# A nanobody against a chlorite dismutase family protein

An arginine stands out from one helix of the target, a bacterial chlorite dismutase family protein. Its positive charge and long stem invite both polar and nonpolar partners, and the starting nanobody surrounds it with both. All structures here are computed models, and every binding outcome is a prediction drawn from them.

Target sequence: MTMIGRTYSSGREPNLEEWLLNKPLQNALNPDFPWAIWYPLRRNPEFYRLEHRERGRILGEHAMLGRSYAADGHASDIRLACFGLDTNDNEFVIGLVGPDLYPLSRLIQDMRSTEQTTKYIESLGPFFIGKVRQRFATCF

Starting nanobody: QVQLQESGGGLVQAGGSLRLSCAVSGITFSTSRFYWYRQAPGKQRELVAIITGKDGTFYADSAKGRFTISRDNTKNTVYLQMDNLKPEDTAVYYCNAFSGKYDYWGQGTQVTVSS

Predicted structure:
């Protein structure tokens, strides 16, 4: 199964190069983060009918949980948009990376009770779990 | 053996305050991550607050501005200060600890806010 995604901006990031290029690469290549969980998701259409403020409030709950795990170095994310790039019509692919697997799993568990996940996620998964075994001097 | 024991619940008038305590033993307290959850009758358990192993604090929208999570490493105790309480805050409040590769739950303490 192959999933293709691109980095993206919400329009609120203070440094686009850092957000779109540097941070995702740093998270993907960080030697302190050997564990990764990758998963696709699709929201239901009603999420996109919400007013901007309400959508922001719902996404803020999700972001708060993510920030709480990042604050201790337990998890960082790589978020990729898949609109038109995924044969299963998934909208996003998320990579969660960290030093240990349990905190990544617990973050996903915490997110299951959020308003976004309970009301506005049409599909979530499958989940792909891996641990880095090698890194190569050239990636191509 | 890990134990989490909540206390400080009770009946309080709307607008009042309570401080919940969670006494913790059997884990490395100072680096652990702690949560407060609550569950009202007939409703799903919901997150209230988080204190991280590095003392970062994070709150659900329903708690922001009114509730404060804190810890005292000398007493191995986590607190939830609840101010300006409302009837909709009525619930059983649970302490939860994330330590190492496991988590642990307390048995809960009842908070009842009357109008």
């Amino acid at each position: 199964m192959t999933m293709i995604g691109r980095t993206y901006s919400s329009g609120r990031e203070p440094n686009l190069e850092e957000w779109l290029l540097n941070k995702p690469l740093q998270n993907a290549l960080n030697p302190d983060f050997p564990w990764a969980i990758w998963y696709p998701l699709r929201r239901n259409p009603e999420f996109y009918r919400l007013e901007h403020r309400e959508r922001g409030r719902i996404l803020g709950e999700h972001a708060m949980l993510g920030r709480s795990y990042a604050a201790d170095g337990h998890a960082s994310d790589i978020r990729l948009a898949c609109f038109g790039l995924d044969t299963n019509d998934n909208e996003f692919v998320i990579g969660l990376v960290g030093p240990d697997l349990y905190p990544l799993s617990r973050l996903i568990q915490d997110m299951r009770s959020t308003e976004q996940t309970t009301k506005y996620i049409e599909s979530l998964g499958p989940f792909f779990i891996g641990k880095v075994r090698q890194r190569f001097a050239t990636c191509f | 053996q890990v134990q989490l024991q909540e206390s400080g619940g009770g009946l309080v008038q709307a607008g009042g305050s309570l401080r919940l305590s969670c006494a913790v033993s059997g884990i490395t307290f100072s680096t652990s991550r702690f949560y407060w959850y609550r569950q009202a009758p007939g409703k799903q358990r919901e997150l209230v607050a988080i204190i991280t192993g590095k003392d970062g604090t994070f709150y659900a929208d329903s708690a922001k501005g009114r509730f404060t999570i804190s810890r005292d490493n000398t007493k191995n105790t986590v607190y939830l200060q609840m101010d300006n309480l409302k009837p909709e805050d009525t619930a059983v409040y649970y302490c939860n600890a994330f330590s190492g590769k496991y988590d642990y739950w307390g048995q809960g303490t009842q908070v009842t806010v009357s109008s």

Residues are numbered sequentially along each chain, without an antibody numbering scheme. Edits always belong to the binder, and each mutant is made from and compared with the incumbent, the best design so far.

## The binding loops and the target's helices

Problem: A mutant has tryptophan in place of Phe98 and arginine in place of Lys101. Phe98 rests against the target's Tyr102, Pro103 and Arg106, while Lys101 grazes that tyrosine. What happens?

Solution: The pair is predicted to strengthen binding and is carried forward. Trp98 retains only target Arg106, and Arg101 still grazes the tyrosine. The benefit may lie elsewhere: binder Gln44 hydrogen-bonds to target Lys119, and binder Leu47 and Ile50 gain packing on target Leu65 and Met64. Neither edit can be credited alone.

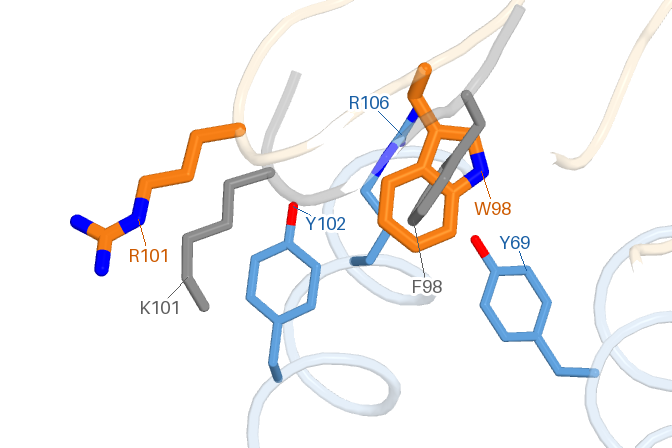
Trp98 and Arg101 with target Tyr69, Tyr102 and Arg106; old side chains are gray, new ones orange and target residues blue. These views use one predicted model apiece and draw its polar contacts as dashes; the discussion ignores those that don't recur across predictions.

Problem: Gly53 and Lys54 both hydrogen-bond to target Asp72 through their backbones. What follows from asparagine in place of Gly53 and arginine in place of Lys54?

Solution: Binding is predicted to weaken. Those bonds survive, but position 54 loses another to Asp72's backbone. Binder Gln44 and Gly100 also lose hydrogen bonds, which may outweigh a new salt bridge from binder Arg33 to Asp72.

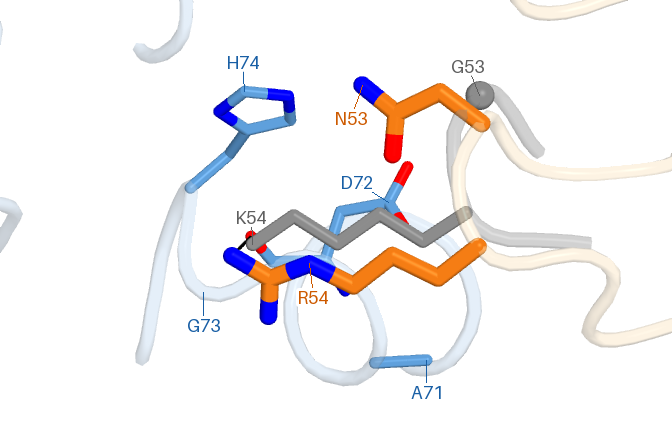
Asn53 and Arg54 beside target Ala71, Asp72 and His74.

Problem: Phe58 lies across target Met64, Arg67, Ser68 and Ala71. How does asparagine in place of Phe58 fare?

Solution: This single edit is predicted to weaken binding greatly, and no reliable complex emerges. A small polar amide probably cannot replace a broad ring covering the helix surface.

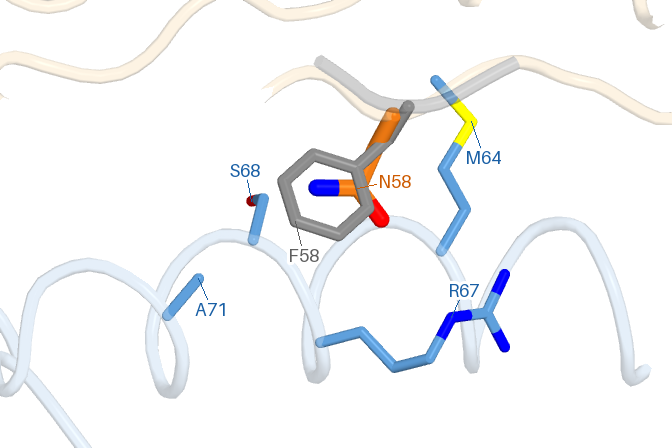
Asparagine in place of Phe58, near target Met64, Arg67, Ser68 and Ala71.

Problem: Tyr35 hydrogen-bonds to target Asp110, and Gly53's backbone to target Asp72. What about histidine in place of Tyr35, with tyrosine in place of Gly53?

Solution: The mutant is predicted to weaken binding. His35, perhaps too short, only brushes Asp110. Tyr53 leans on Asp72, but the backbone bonds from binder positions 53 and 54 to that aspartate disappear. Either edit could be responsible.

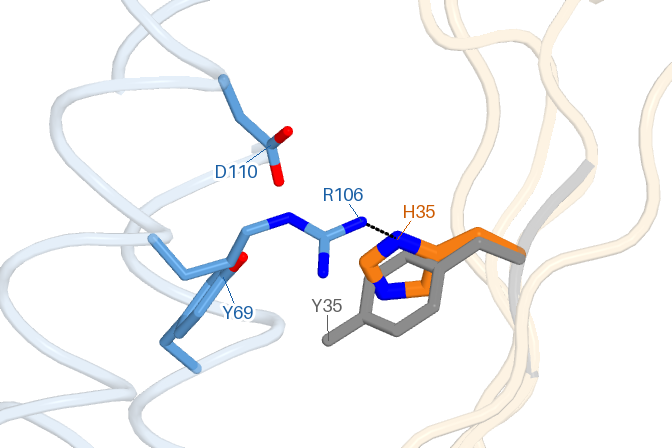
Histidine in place of Tyr35, near target Tyr69, Arg106 and Asp110.

## CDR3 and its surroundings

Problem: Gly100 makes a backbone hydrogen bond to target Tyr102. What does leucine in place of Gly100 do?

Solution: It is predicted to weaken binding. The bond is lost, and leucine merely skims target Tyr102 and Arg106. Glycine's flexibility may be what lets the backbone reach its partner.

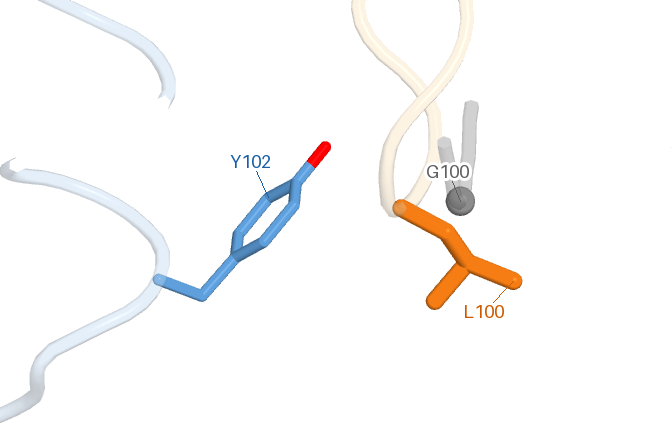
Leucine in place of Gly100, beside target Tyr102.

Problem: Trp98 sits against target Arg106. What is the effect of methionine in place of Trp98?

Solution: Methionine is predicted to strengthen binding, and it joins the incumbent. It nestles among target Tyr69, His74, Tyr102, Pro103 and Arg106, while binder Arg33 gains a salt bridge to target Asp72. A flexible nonpolar chain seems to fit here better than a bulky, rigid ring.

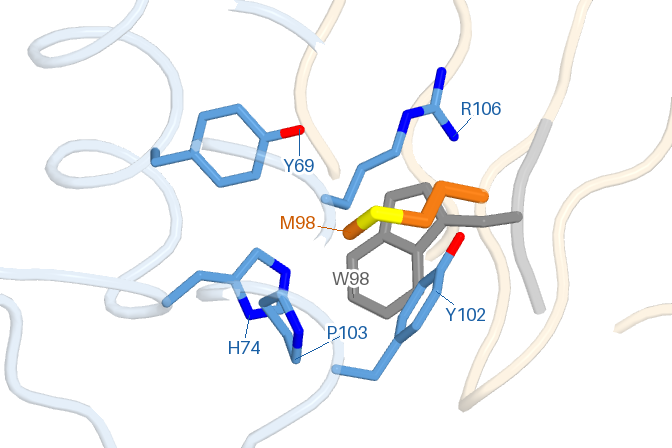
Methionine in place of Trp98, among target Tyr69, His74, Tyr102, Pro103 and Arg106.

Problem: Gly100 now only grazes target Tyr102. What comes of lysine in place of Gly100?

Solution: Predicted binding is essentially unchanged, so the incumbent stays. Lysine reaches target Asp100, but binder Thr52 and Lys54 lose hydrogen bonds to target Asp72. The gain and losses may cancel.

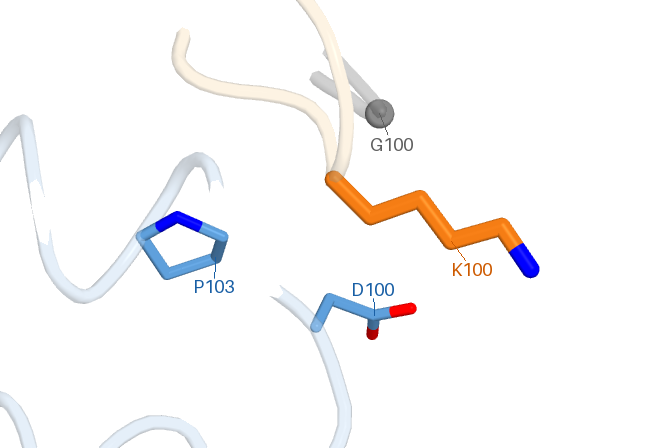
Lysine in place of Gly100, near target Asp100 and Pro103.

Problem: Gly56 has no lasting target contact, and binder Tyr102 just brushes the target's Tyr102. What happens with isoleucine in place of Gly56 and glycine in place of Tyr102?

Solution: Binding is predicted to stay about level, and neither edit is kept. Ile56 meets target Ala71, and binder Gln44 and Asp103 gain hydrogen bonds to target Thr118 and Gln109. These additions bring no evident net benefit.

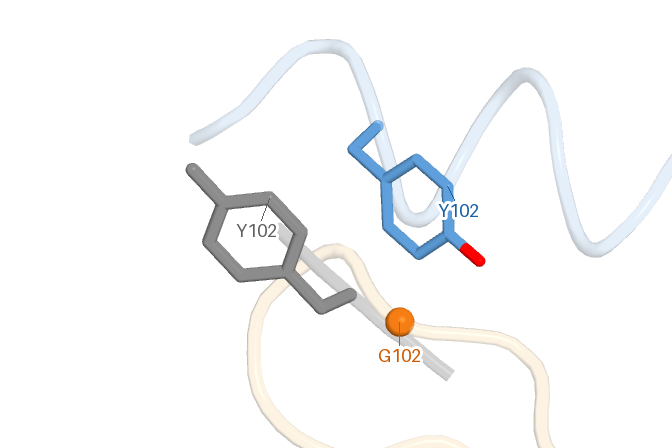
Glycine in place of binder Tyr102, near the target's Tyr102.

## The face opposite target Ser68 and Asp110

Problem: Arg33 engages target Ser68, Tyr69 and Asp72; Tyr35 engages target Tyr69, Arg106 and Asp110; Tyr59 grazes target Met64. What about tryptophan in place of Arg33, glycine in place of Tyr35 and phenylalanine in place of Tyr59?

Solution: Together they are predicted to weaken binding severely, leaving no credible docking. Removing arginine's charge and Tyr35's hydrogen-bonding side chain is the likeliest cause.

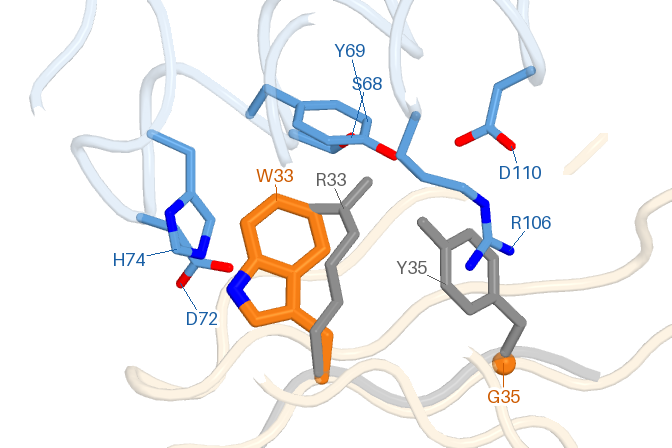
Trp33 and Gly35 laid onto the incumbent's complex, near target Ser68, Tyr69, Asp72 and Asp110.

Problem: Ile50 rests on target Ser68, which Arg33 also holds. How does valine in place of Arg33, with serine in place of Ile50, compare?

Solution: Binding is predicted to weaken sharply, and the model cannot place the nanobody with confidence. Both side chains shrink, plausibly sacrificing polar bonds and nonpolar cover together.

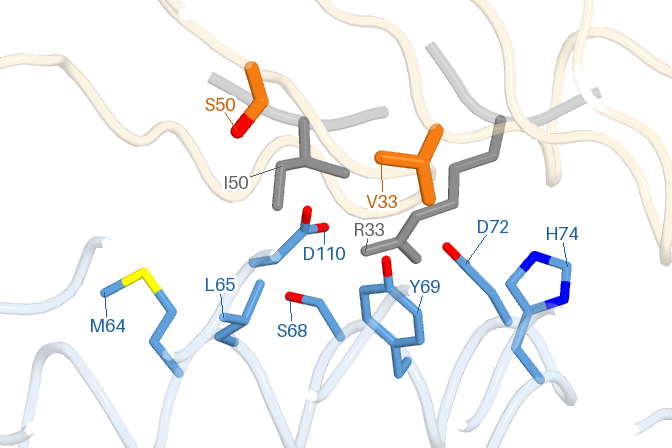
Val33 and Ser50 near target Leu65, Ser68, Tyr69 and Asp72.

Problem: Asn96 hydrogen-bonds to target Arg106, while Tyr59 and binder Tyr102 graze the target's Met64 and Tyr102, respectively. What follows from phenylalanine in place of Tyr59, arginine in place of Asn96 and serine in place of Tyr102?

Solution: This mutant is predicted to strengthen binding and becomes the incumbent. Arg96 forms a salt bridge with target Asp110, Phe59 remains marginal, and Ser102 has no lasting contact. The nanobody shifts, gaining packing on target Glu61, Met64 and Lys119 while binder Arg33 gives up target Asp72. The new charge pair is a plausible driver, though it is not tested alone.

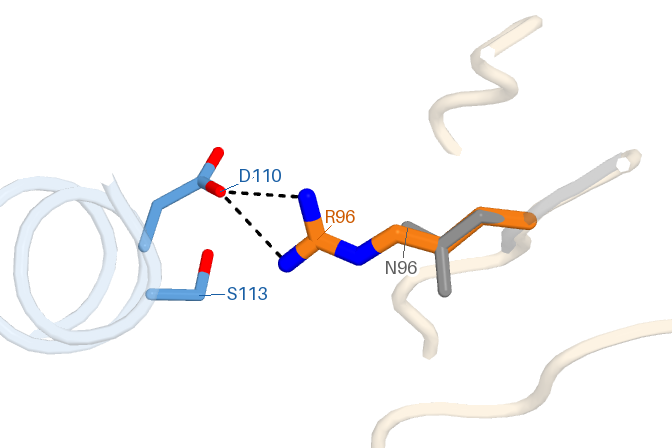
Arginine in place of Asn96, with target Asp110 and Ser113.

Problem: Tyr35 hydrogen-bonds to target Asp110, Ile50 covers target Met64, Leu65 and Ser68, and Gly100's backbone again bonds to target Tyr102. What of aspartate in place of Tyr35, phenylalanine in place of Ile50 and tryptophan in place of Gly100?

Solution: The combination is predicted to weaken binding drastically, with no trustworthy complex. Aspartate could repel Asp110, and either new ring could crowd the interface.

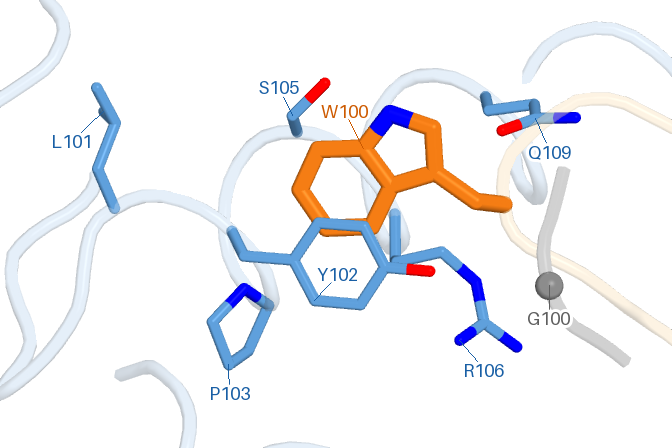
Tryptophan in place of Gly100, laid onto the incumbent's complex near target Tyr102, Pro103 and Arg106.

## Contacts along CDR3 and CDR2

Problem: With Gly100's backbone bonded to target Tyr102, how does lysine in place of Gly100 fare in this incumbent?

Solution: Here it is predicted to weaken binding. Lysine only brushes the tyrosine, and packing on target Glu61, Met64 and Lys119 diminishes. Glycine seems to matter when it makes the backbone bond, which fits both the leucine mutant and the earlier, neutral lysine.

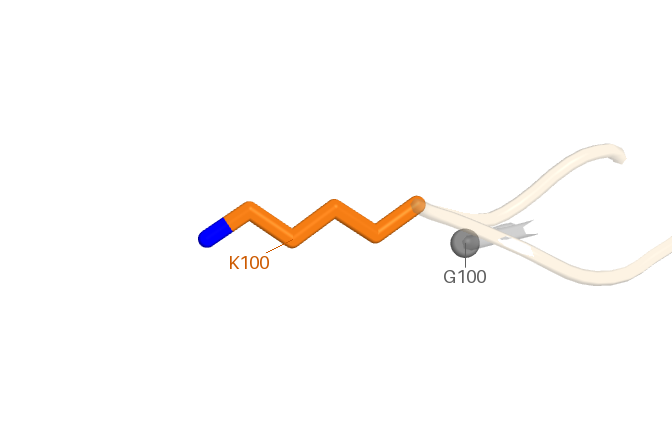
Lysine in place of Gly100, with no target residue close enough to draw.

Problem: Thr52 touches target Ser68 and hydrogen-bonds to target Asp72, while Phe58 covers the adjoining helix surface. What results from valine in place of Thr52 and glycine in place of Phe58?

Solution: They are predicted to weaken binding greatly, and no dependable arrangement is found. Valine lacks threonine's hydroxyl, but losing the ring may suffice, as the asparagine mutant at 58 suggests.

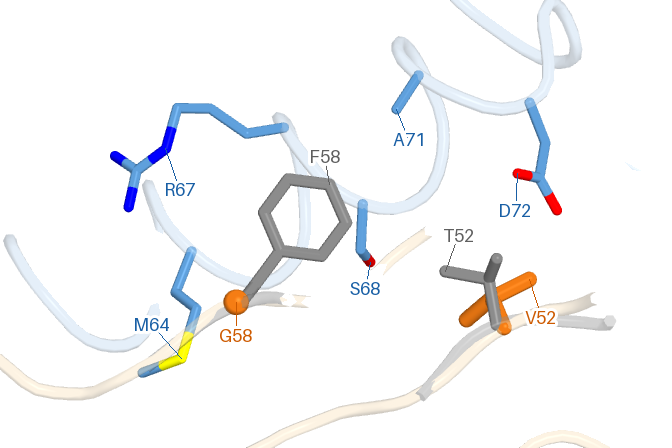
Val52 and Gly58 laid onto the incumbent's complex, near target Met64, Arg67, Ser68, Ala71 and Asp72.

Problem: Gly56 is without a steady partner, and Arg96 pairs with target Asp110. What happens with isoleucine in place of Gly56 and asparagine in place of Arg96?

Solution: Binding is predicted to weaken. Ile56 meets target Ala71, Asn96 returns to target Arg106, and the nanobody shifts, shedding the packing gained earlier. Since Ile56 appeared in a neutral mutant, the lost salt bridge is the likelier cause.

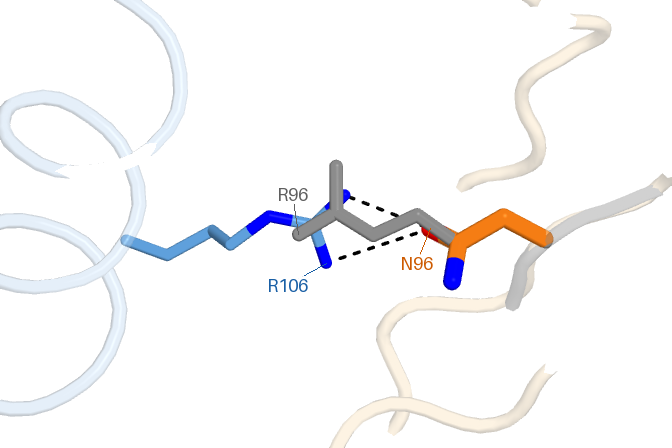
Asparagine in place of Arg96, beside target Arg106.

Problem: Phe34 has no lasting target contact, Thr52 hydrogen-bonds to target Asp72, and Gly53 grazes it. What about methionine in place of Phe34, serine in place of Thr52 and serine in place of Gly53?

Solution: Little change in binding is predicted, so the incumbent remains. Met34 finds no steady partner, Ser52 keeps the hydrogen bond but loses packing, and Ser53 bonds to Asp72 through its backbone. A small hydroxyl side chain appears sufficient at 52.

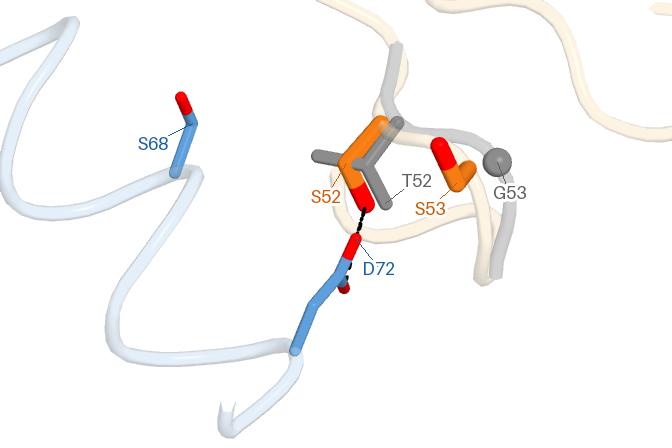
Ser52 and Ser53 with target Ser68 and Asp72.

## CDR1 and the neighboring loops

Problem: Arg33 contacts target Ser68 and Tyr69, while Tyr35 and Thr52 hydrogen-bond to target Asp110 and Asp72, respectively. What comes of tryptophan in place of Arg33, tryptophan in place of Tyr35 and serine in place of Thr52?

Solution: The mutant is predicted to weaken binding severely and has no convincing placement. Ser52 was tolerated before, so suspicion falls on the bulky tryptophans.

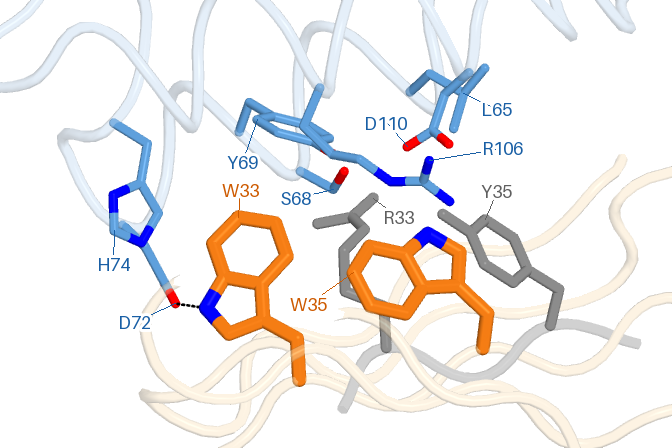
Trp33 and Trp35 near target Ser68, Tyr69, Arg106 and Asp110.

Problem: Gly53 grazes target Asp72, Lys54 hydrogen-bonds to and rests on it, and Arg101 brushes target Tyr102 and Gln109. What follows from tyrosine in place of Gly53, glycine in place of Lys54 and tyrosine in place of Arg101?

Solution: Binding is predicted to weaken greatly. Tyr53 hydrogen-bonds to target His74, and Tyr101 lies against target Tyr102 and Arg106. However, Gly54 nearly lets go of Asp72, and binder Gly100 loses its backbone bond. These losses may contribute, though the contacts do not fully explain so large a drop.

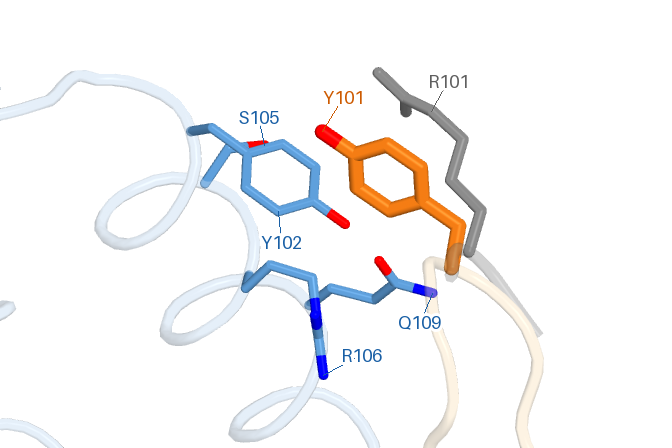
Tyrosine in place of Arg101, near target Tyr102, Ser105, Arg106 and Gln109.

## What this target wants

The best design carries Phe59, Arg96, Met98, Arg101 and Ser102. It is predicted to bind far more strongly than the start, with moderate confidence in the modeled interface.

Final nanobody: QVQLQESGGGLVQAGGSLRLSCAVSGITFSTSRFYWYRQAPGKQRELVAIITGKDGTFFADSAKGRFTISRDNTKNTVYLQMDNLKPEDTAVYYCRAMSGRSDYWGQGTQVTVSS

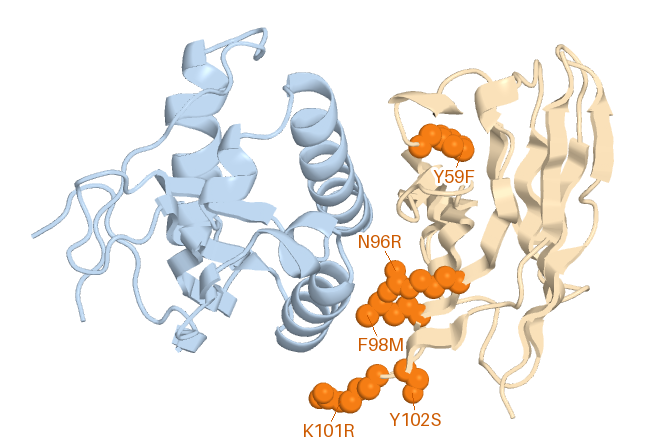
The final complex, with the target pale blue, the binder pale orange and side chains that differ from the start as orange spheres.

The predictions favor nonpolar cover over the target's Met64 to Ala71 stretch, from binder Leu47, Ile50 and especially the ring of Phe58. Target Asp72 suits a small hydroxyl side chain at binder position 52 and hydrogen bonds from Lys54. Target Asp110 suits Tyr35's hydroxyl and a long, positive side chain at 96. Flexible methionine is preferred to tryptophan at 98, against target Arg106, while Arg33 holds target Ser68 and Tyr69, and Gly100 lets the backbone reach target Tyr102.

The predictions disfavor removing the ring at 58 or adding bulk at 100 when its backbone bond is present. Every mutant altering 33, 35, 50 or 54 is also predicted to weaken binding, although those edits always come with others, so their individual costs remain uncertain.